Side-chain swaps in an antibody Fv modelled against a bacterial RiboL-PSP-HEPN domain protein

The binder covers a patch of a bacterial RiboL-PSP-HEPN domain-containing protein where a helix runs out into a loop, with a second helix nearby. The surface is largely polar and carries both acidic and basic side chains. Every structure and outcome here is a computed prediction, and none rests on a binding measurement.

Target sequence: MRKKSVKLAAQTFVTNVDEIVAFTQRRVAAAPLTEQDESWCYDLAIIRLYREFEDLTLSCLVALINNDTTTFSQLKKRAFPKHMNVEVCEYLICGDGYFDFAGRDGLLKTIKKVVPNGHWLPTIVGDAAYTNALKKLSALRNFAAHDSSVSKKRALEAIGQERMSSSGAWLKKQNRFPTICNSLKAMAQQIEAAAPH

Starting Fv: VH: EVQLVESGAEVKKPGSSVKVSCKASGGTFSDYSYTWVRQAPGQGLEWVGGFFNILDRANYAQKFQGRVTITADESTSTAYMELTSLTSEDTAVYYCARRSNDPDDDKEPWGQGTLVTVSS VL: DIQLTQSPSSLSASVGDRVTITCQASQDIDGELNWYQQKPGKAPNLLIYDADSLQTGVPSRFRGSGSGTDFTFTISSLQPEDIATYYCQQRYNFTFTFGQGTRLEIK

Computed backbone of the complex, before any changes:
């Protein structure tokens, strides 16, 4: 039976985030870009970062069930087989839909459906050190992807500003994108250290 | 052309309240944040508070928390600032200003100012 | 509330001089700083927003720069009509603060 590793998922996330940053920097540096072209590069970067964070989170939750269902069975008050394959674990987490991070509070709610209160995973993800990065990741990605008045207002609230033209226009300045990336990598490194496997 | 027109000068006694209005003559009222700034005679500018369309609520400078209420009436395109428990230190010109969340609209119109005098 | 410290509080300069005013924030305010000009008996007039963006219609001799906690306002070649008091204002996180102002006079 194939088994997922929380440590590998965290390591993969850090590697992939480093690749996103390096790729974005190479594209911006390699050609004379208009202001809008540079903004679009960062719109795509935040969208890709969001997907990588969703993949990290889902992989962690799957691994916590897939390796040993004892904790999950106790939480659900139901006897599951001791080992379940990855596809069954994914279905238990997100059903027929796609996993959506749904912002910090939604993410913590989803994690607590898989692990009990006091577990190290929601403790790390809910740490105050990561609150701003998670808010910005969700809100800026939603504005970059949807470009609606609602998503714009939520992005402006998340960054504490009255106006911006796009998520990418904000992210391209003042080391803002790498700062979000570094915060999320620090979270992933704590997850790696805490995980048993 | 956008104009912000404030209500007229007021003379108030200590302990009373004042409510200054700021009527906008252009744009969709709900697309803007409205802010209130005062200036005592011979002094600098001091932010009182604002209504922020992004938040759909008011925020206030700590100094005025508990004494000021900032509201908006979309049907009349009018923002209001009410200051209670007045003292002579509240004697100032009170300005309103507004700003759009549209980055292509860099205008920030200001009202003409409302003199509030607090004296016994 | 975030405190802003402007320097100097007043200055005199000659027509054609370069004028520099600084504004320091008590915490990181990103680039959320505006510069205003106020002439006697008038409402303030926005010159520069977002630290370095010139408002439409404002002469190009006015310039802003900075980010984080340290900001600078410059008039490259002072003109007689630039006599005014200048204010910085931070707008970070929906709470505003003004600096104490800089009174500019022509010698």
């Amino acid at each position: 039976m194939r088994k997922k590793s929380v440590k590998l998922a965290a390591q993969t996330f850090v590697t992939n985030v480093d690749e996103i940053v390096a790729f974005t920097q190479r594209r911006v540096a390699a050609a004379p870009l208009t202001e809008q072209d540079e903004s679009w590069c960062y719109d795509l970067a935040i969208i890709r970062l969001y997907r990588e964070f969703e993949d990290l989170t889902l992989s962690c939750l799957v691994a916590l069930i897939n390796n040993d269902t004892t904790t999950f069975s106790q939480l659900k008050k139901r006897a599951f087989p001791k080992h379940m394959n990855v596809e069954v674990c994914e279905y238990l987490i997100c059903g027929d839909g796609y996993f959506d991070f749904a912002g910090r509070d939604g993410l913590l709610k989803t994690i607590k459906k898989v692990v009990p209160n006091g577990h190290w995973l929601p403790t790390i993800v809910g740490d105050a050190a990561y609150t701003n990065a998670l808010k910005k990741l969700s809100a800026l990605r939603n504005f970059a992807a949807h470009d609606s008045s609602v998503s714009k207002k939520r992005a402006l609230e998340a960054i504490g500003q009255e106006r911006m033209s796009s998520s990418g226009a904000w992210l391209k300045k003042q080391n803002r994108f790498p700062t979000i990336c570094n915060s999320l990598k620090a979270m992933a490194q704590q997850i790696e250290a805490a995980a048993p496997h | 052309e956008v104009q912000l027109v404030e209500s007229g000068a007021e003379v108030k006694k200590p302990g009373s309240s004042v409510k200054v209005s700021c009527k906008a003559s252009g744009g969709t009222f709900s697309d803007y944040s409205y802010t209130w700034v005062r200036q005592a005679p011979g002094q600098g500018l001091e932010w009182v508070g604002g209504f922020f369309n992004i938040l759909d609520r008011a925020n206030y400078a700590q100094k005025f928390q508990g004494r000021v209420t900032i509201t908006a009436d979309e049907s009349t395109s009018t923002a209001y600032m009410e200051l209670t428990s007045l003292t002579s230190e509240d004697t100032a010109v009170y300005y309103c200003a507004r700003r759009s969340n549209d980055p292509d609209d860099d205008k920030e119109p200001w009202g003409q100012g409302t003199l509030v005098t607090v004296s016994s | 509330d975030i405190q802003l410290t402007q320097s100097p509080s007043s200055l005199s300069a000659s027509v054609g001089d370069r004028v520099t005013i600084t504004c320091q924030a008590s915490q990181d305010i990103d680039g959320e700083l505006n510069w205003y000009q106020q002439k006697p008996g008038k409402a303030p007039n926005l010159l520069i927003y977002d630290a370095d963006s010139l408002q439409t219609g404002v002469p190009s001799r006015f310039r802003g720069s900075g980010s984080g906690t340290d900001f600078t306002f410059t008039i490259s070649s002072l003109q007689p009509e630039d006599i005014a008091t200048y204010y910085c204002q931070q707008r970070y996180n929906f709470t505003f603060t003004f600096g104490q102002g800089t009174r500019l006079e022509i010698k």

Residues marked HC or LC belong to the binder's heavy or light chain, numbered sequentially along each chain rather than by an antibody scheme. Unmarked residues belong to the target. At the start, CDR-H2 lies against helix residues Leu156 and Glu157, CDR-H3 and CDR-L3 meet the loop from Gly160 to Ser165, and CDR-L1 reaches Gln161 and Arg176. Each step is made on the running best, initially the starting Fv, and compared with it.

Step 1. HC Leu55 to Trp, LC Asp30 to Glu and LC Gly31 to Glu enlarge residues in CDR-H2 and CDR-L1. HC Leu55 rests on Glu157, LC Asp30 hydrogen-bonds to Gln161 and pairs with Arg176, and LC Gly31 grazes Gln174 and Arg176. The predicted effect is negative. HC Trp55 spreads over Lys153, Leu156 and Glu157, LC Glu30 pairs with Lys136 instead, and LC Glu31 remains marginal. LC Asn93 loses its backbone hydrogen bond to Gly160, so the gains may come at the cost of fit along the loop.

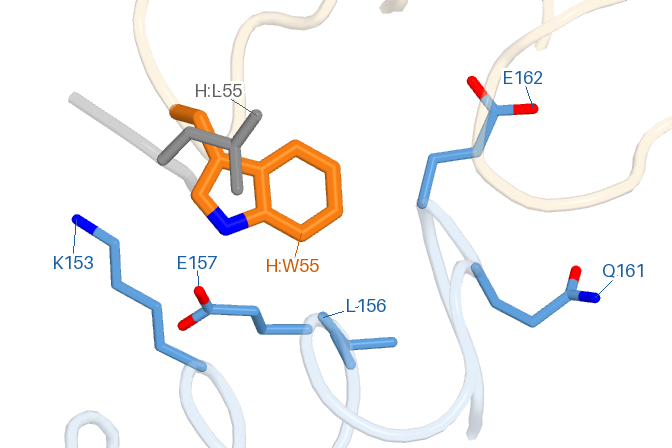
HC Leu55 to Trp beside Lys153, Leu156 and Glu157, with the old side chain gray, the new one orange and target residues blue. Dashes in these pictures mark polar contacts in a single prediction; the discussion ignores those that don't recur across predictions.

Step 2. The swaps are HC Ile54 to Glu, HC Arg99 to Gln and LC Phe94 to Tyr. HC Ile54 contacts Leu156, HC Arg99 in CDR-H3 sits near the like-charged Arg163, and LC Phe94 in CDR-L3 covers Gly160, Gln161 and Glu162. Together they have a strongly negative predicted effect, and the Fv cannot be placed reliably. A carboxylate beside Leu156 is a plausible liability, but the swaps cannot be separated.

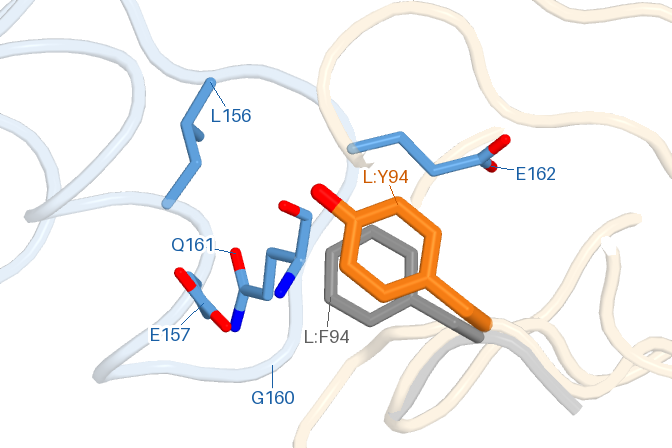
LC Phe94 to Tyr near Gly160, Gln161 and Glu162, with the variant laid onto the earlier pose.

Step 3. HC Pro103 to His changes a CDR-H3 residue lying against Met164 and Ser165. It comes with LC Asp30 to Glu, at the contact with Gln161 and Arg176, and LC Phe94 to Val, over the loop. The predicted effect is strongly negative, leaving no dependable binding geometry. Losing proline's rigidity or the aromatic ring's coverage could each contribute.

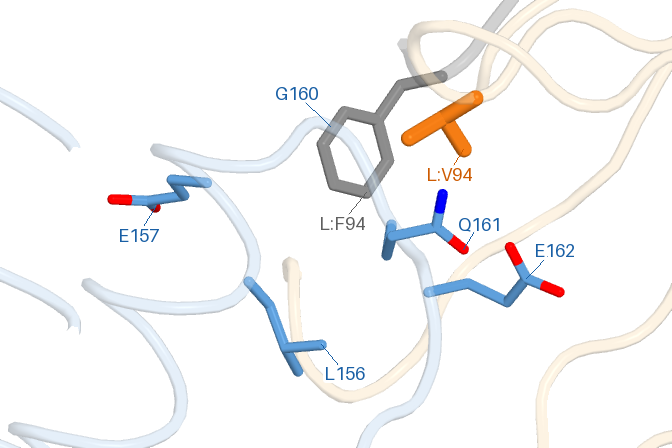
LC Phe94 to Val beside Gly160, Gln161 and Glu162.

Step 4. HC Ser33 to His, HC Asn101 to Arg and LC Phe94 to Thr all lie around Glu162. The two HC residues only brush it, HC Asn101 also skirts Arg163, and LC Phe94 packs against the loop. The result is a large negative predicted effect, with the placement uncertain. Bulkier HC side chains may crowd the loop while threonine covers too little of it.

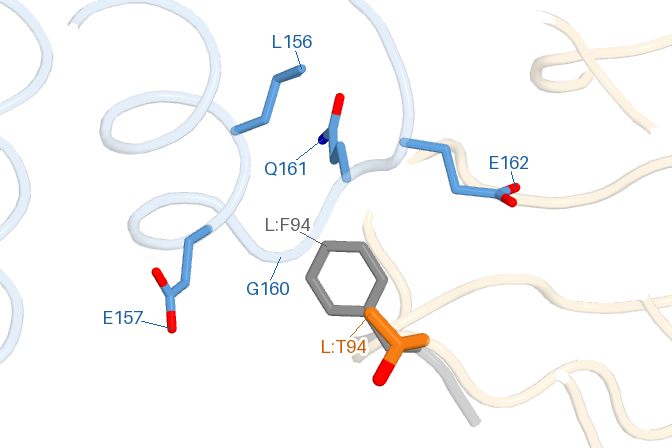
LC Phe94 to Thr near Gly160, Gln161 and Glu162, with the variant superposed on the earlier pose.

Step 5. HC Arg99 to Gln and HC Asn101 to Tyr alter residues near Arg163, while LC Glu32 to His replaces one that packs against and hydrogen-bonds to Gln161. Here too the predicted effect is strongly negative, and no convincing complex emerges. Histidine may fail to reproduce the Gln161 contact, though either HC swap could be responsible.

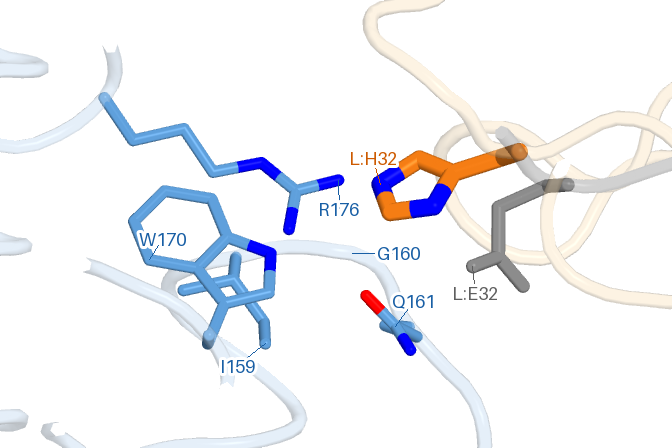
LC Glu32 to His near Gln161, Trp170 and Arg176.

Step 6. HC Arg99 to Asn, alone, removes the positive charge next to Arg163. Its predicted effect is large and negative, with no trustworthy pose. The starting contacts do not explain this, since relieving repulsion would be expected to help. The arginine may offset the charge of nearby Glu162 or support the shape of CDR-H3.

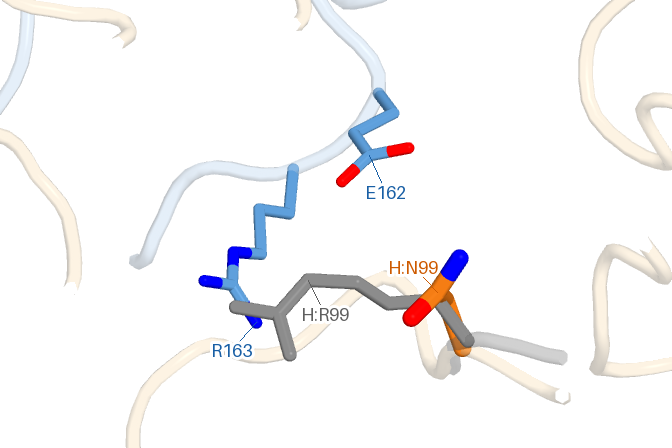
HC Arg99 to Asn beside Glu162 and Arg163.

Step 7. LC Phe94 to Leu puts an aliphatic side chain in place of the ring covering Gly160, Gln161 and Glu162. The predicted effect is negative. Leucine touches the same residues and adds a backbone hydrogen bond to Gly160, but LC Phe96 loses contact with Glu162. A flat, nonpolar ring probably fits this stretch better, which is consistent with the tyrosine, valine and threonine variants, although those carry other swaps.

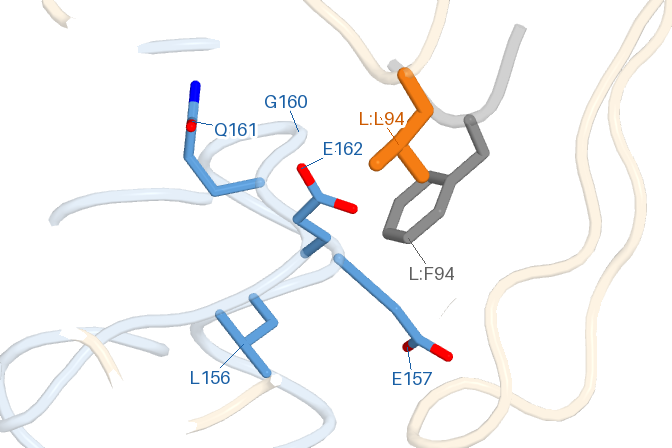
LC Phe94 to Leu against Gly160, Gln161 and Glu162.

Step 8. HC Phe52 to Trp enlarges a CDR-H2 ring that scarcely reaches Glu162. This has a positive predicted effect, and the variant becomes the running best. The indole packs on Glu162, as does LC Arg91, while HC Arg99 and HC Pro103 settle against Arg163. LC Phe96 loses its Glu162 contact. Closer packing around the loop is the likely benefit.

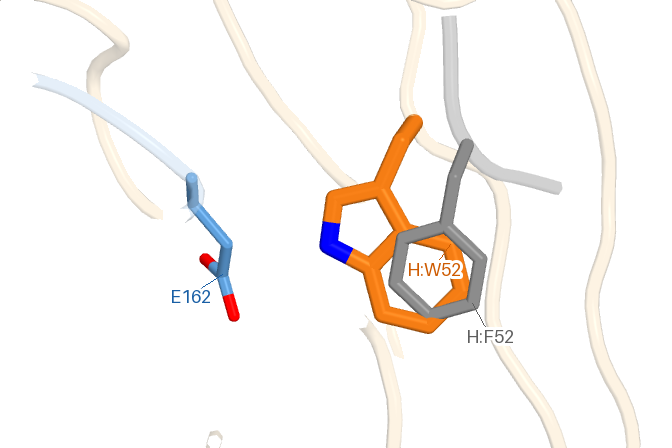
HC Phe52 to Trp next to Glu162.

Step 9. HC Leu55 to Ile, HC Arg99 to Lys and LC Asp30 to Arg are combined. In the running best, HC Leu55 touches Lys153 and Glu157, HC Arg99 forms a salt bridge with Glu162 and leans on Arg163, and LC Asp30 engages Gln161 and Arg176. The predicted effect is sharply negative, and the pose becomes unreliable. Reversing the charge that faces Arg176 is a likely cause, but it is not tested alone.

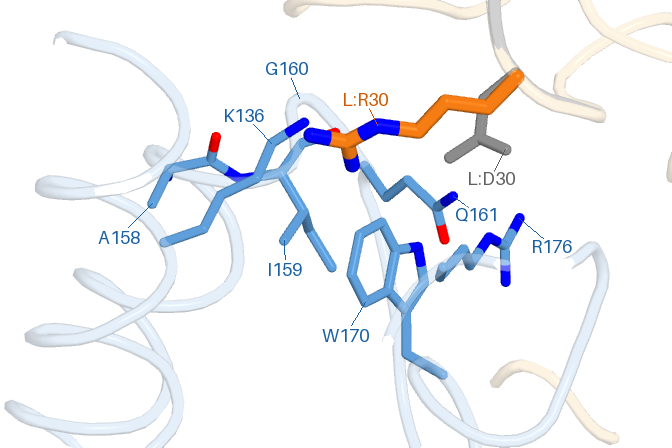
LC Asp30 to Arg near Lys136, Gln161 and Arg176, with the variant laid onto the earlier pose.

Step 10. HC Arg99 to Ser shortens the partner of Glu162 and Arg163, while HC Asn53 to His and LC Ser53 to Asp change residues with no persistent target contact. A negative predicted effect follows. None of the new side chains holds a contact, HC Trp52 comes off Glu162, and hydrogen bonds from HC Asp102 to Arg163 and LC Asp30 to Gln161 disappear. Serine is probably too short to engage Glu162.

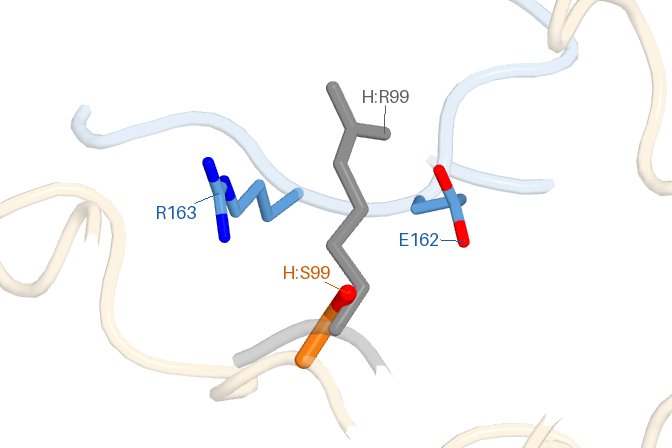
HC Arg99 to Ser near Glu162 and Arg163.

Step 11. LC Tyr92 to Asp replaces a CDR-L3 ring resting on Gly160. For this swap the predicted effect is negative. The aspartate hydrogen-bonds to Gln161, but LC Asp30 and LC Glu32 both stop doing so, and LC Arg91 no longer packs on Glu162. The new bond appears to displace existing ones rather than add to them.

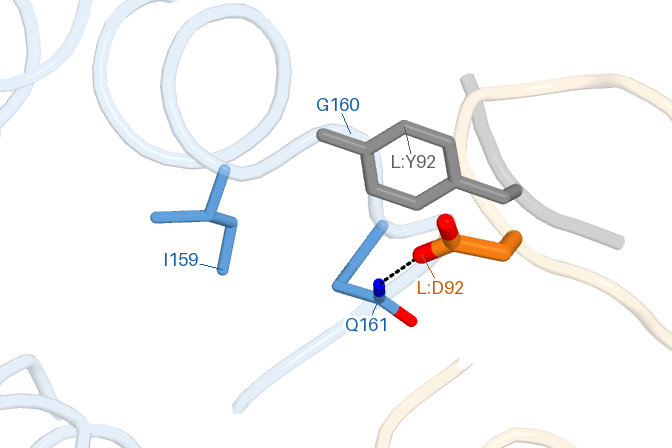
LC Tyr92 to Asp beside Gly160 and Gln161.

Step 12. The swaps are HC Thr28 to Ile, at a CDR-H1 position without steady contact, HC Trp52 to Phe, against Glu162, and HC Asn101 to Ser, at the edge of Arg163. Their joint predicted effect is negative. HC Phe52 still packs on Glu162, HC Ile28 stays clear, and HC Ser101 makes only glancing contacts. The loss of LC Asp30's bond to Gln161 and LC Arg91's packing on Glu162 suggests a looser hold on the loop.

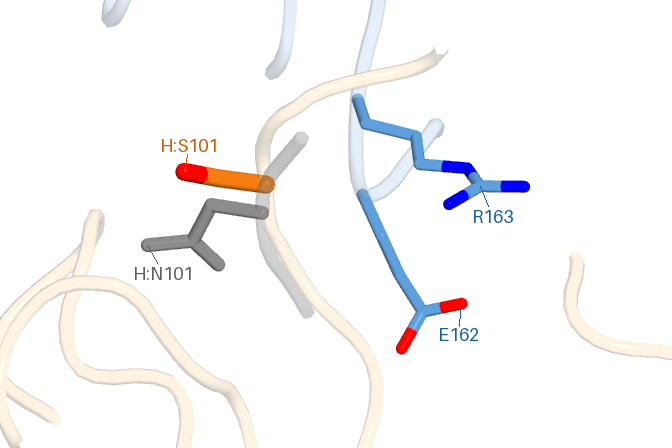
HC Asn101 to Ser near Glu162 and Arg163.

Step 13. HC Trp52 to Phe is combined with LC Ile29 to Asn and LC Arg91 to Phe. HC Trp52 and LC Arg91 both pack on Glu162, the latter also forming a salt bridge, while LC Ile29 has no lasting contact. The predicted effect is positive, and all three swaps enter the running best. LC Phe91 lies against Gln161 and Glu162 and bonds to Gln161 through its backbone. HC Phe52 stays on Glu162, and LC Asn29 remains out of contact. Glu162 gains hydrogen bonds from HC Ser33 and HC Asn101, LC Asp30 pairs with Lys136, and HC Arg99 moves clear of Arg163. Removing an arginine beside this loop may let it seat better, though no single swap can be credited.

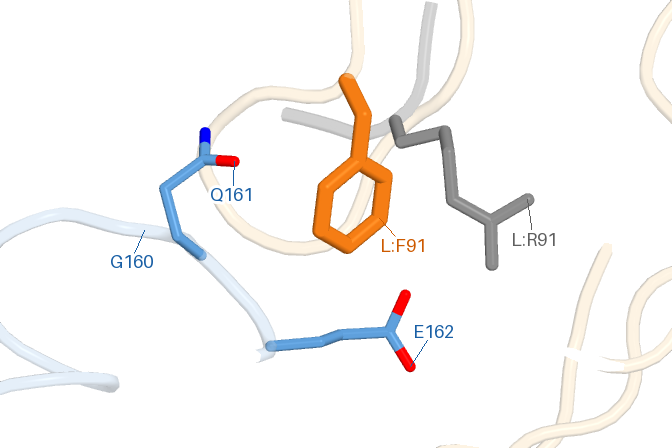
LC Arg91 to Phe beside Gly160, Gln161 and Glu162.

Step 14. HC Asp106 to Gln, LC Asp30 to Tyr and LC Phe91 to Arg come together. HC Asp106 grazes Arg163, LC Asp30 pairs with Lys136 and contacts Trp170 and Arg176, and LC Phe91 covers Gln161 and Glu162. The predicted effect is strongly negative. HC Gln106 makes no steady contact, LC Tyr30 keeps Trp170 and a backbone bond to Arg176 but loses the salt bridge, and LC Arg91 sits near Arg163. LC Asp50 also parts from Lys173. Removing acids and adding a base probably suits this basic surface poorly.

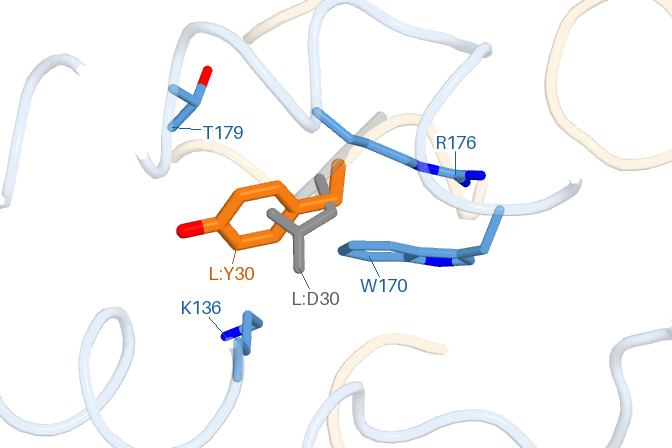
LC Asp30 to Tyr among Lys136, Trp170 and Arg176.

Step 15. HC Ser33 to Lys exchanges a hydroxyl bonded to Glu162 for a long, positive side chain. The predicted effect proves negative. Despite its complementary charge, the lysine hardly reaches Glu162, which also loses its salt bridge with HC Arg99 and its backbone bond with HC Asn101. HC Arg99 is again close to Arg163. The position seems to suit a small donor, in keeping with the histidine variant of step 4.

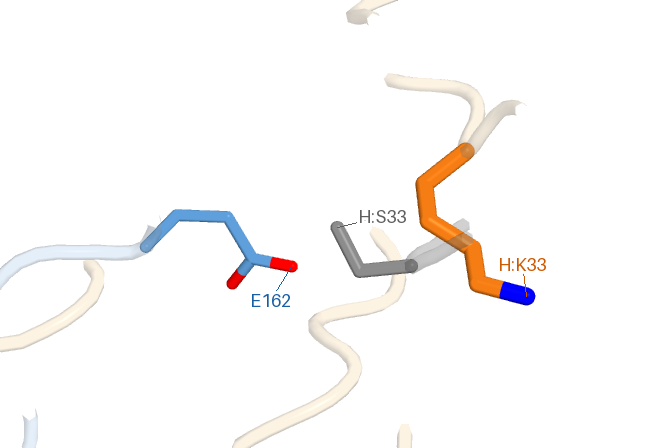
HC Ser33 to Lys near Glu162.

Step 16. HC Phe52 to Val, HC Arg99 to His and LC Phe91 to Asn each change a residue packed on Glu162. HC Arg99 also supplies the salt bridge, and LC Phe91 contacts Gln161. The predicted effect is roughly neutral, so the running best stands. HC Val52 still touches Glu162, HC His99 hydrogen-bonds to it, and LC Asn91 keeps the Gln161 contacts. HC Ser33 and HC Asn101 lose their bonds to Glu162, perhaps offset by HC Ile54 packing on Lys153 and Glu157 and HC Asn101 bonding to Lys152.

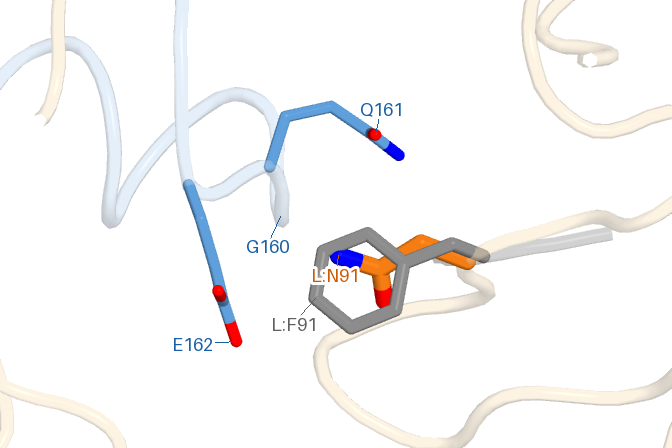
LC Phe91 to Asn beside Gly160, Gln161 and Glu162.

The best design overall comes from step 13. Because HC position 52 returns to phenylalanine, it differs from the start only by LC Ile29 to Asn and LC Arg91 to Phe. Its predicted effect relative to the start is strongly positive, and its interface is modelled with confidence.

Final Fv: VH: EVQLVESGAEVKKPGSSVKVSCKASGGTFSDYSYTWVRQAPGQGLEWVGGFFNILDRANYAQKFQGRVTITADESTSTAYMELTSLTSEDTAVYYCARRSNDPDDDKEPWGQGTLVTVSS VL: DIQLTQSPSSLSASVGDRVTITCQASQDNDGELNWYQQKPGKAPNLLIYDADSLQTGVPSRFRGSGSGTDFTFTISSLQPEDIATYYCQQFYNFTFTFGQGTRLEIK

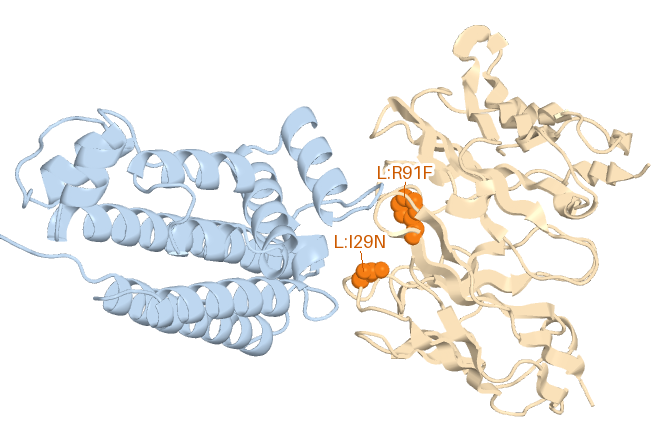
The final complex, with the target pale blue, the binder pale orange and side chains that differ from the start as orange spheres.

The predictions favor a binder that encloses the loop from Gly160 to Ser165, especially Gln161 and Glu162. Packing comes from LC Phe94, LC Tyr92 and HC position 52, where tryptophan helps in the starting background. LC position 91 does best with an uncharged residue, phenylalanine or, alongside other swaps, asparagine. Glu162 is best served by a small donor at HC position 33 and arginine at HC position 99, where histidine is tolerated in one combination.

Around this core, the favored design keeps HC Ile54 and HC Leu55 on the helix and HC Pro103 against Met164 and Ser165. The basic flank of Lys136, Lys173 and Arg176 is matched by LC Asp30, LC Glu32, LC Asp50 and LC Asp52, although these rim positions are never varied alone. The predictions argue against extra positive charge near Arg163 or Arg176, short side chains at HC position 99, replacing the rings at LC positions 92 and 94, and new polar contacts that displace those already holding the loop.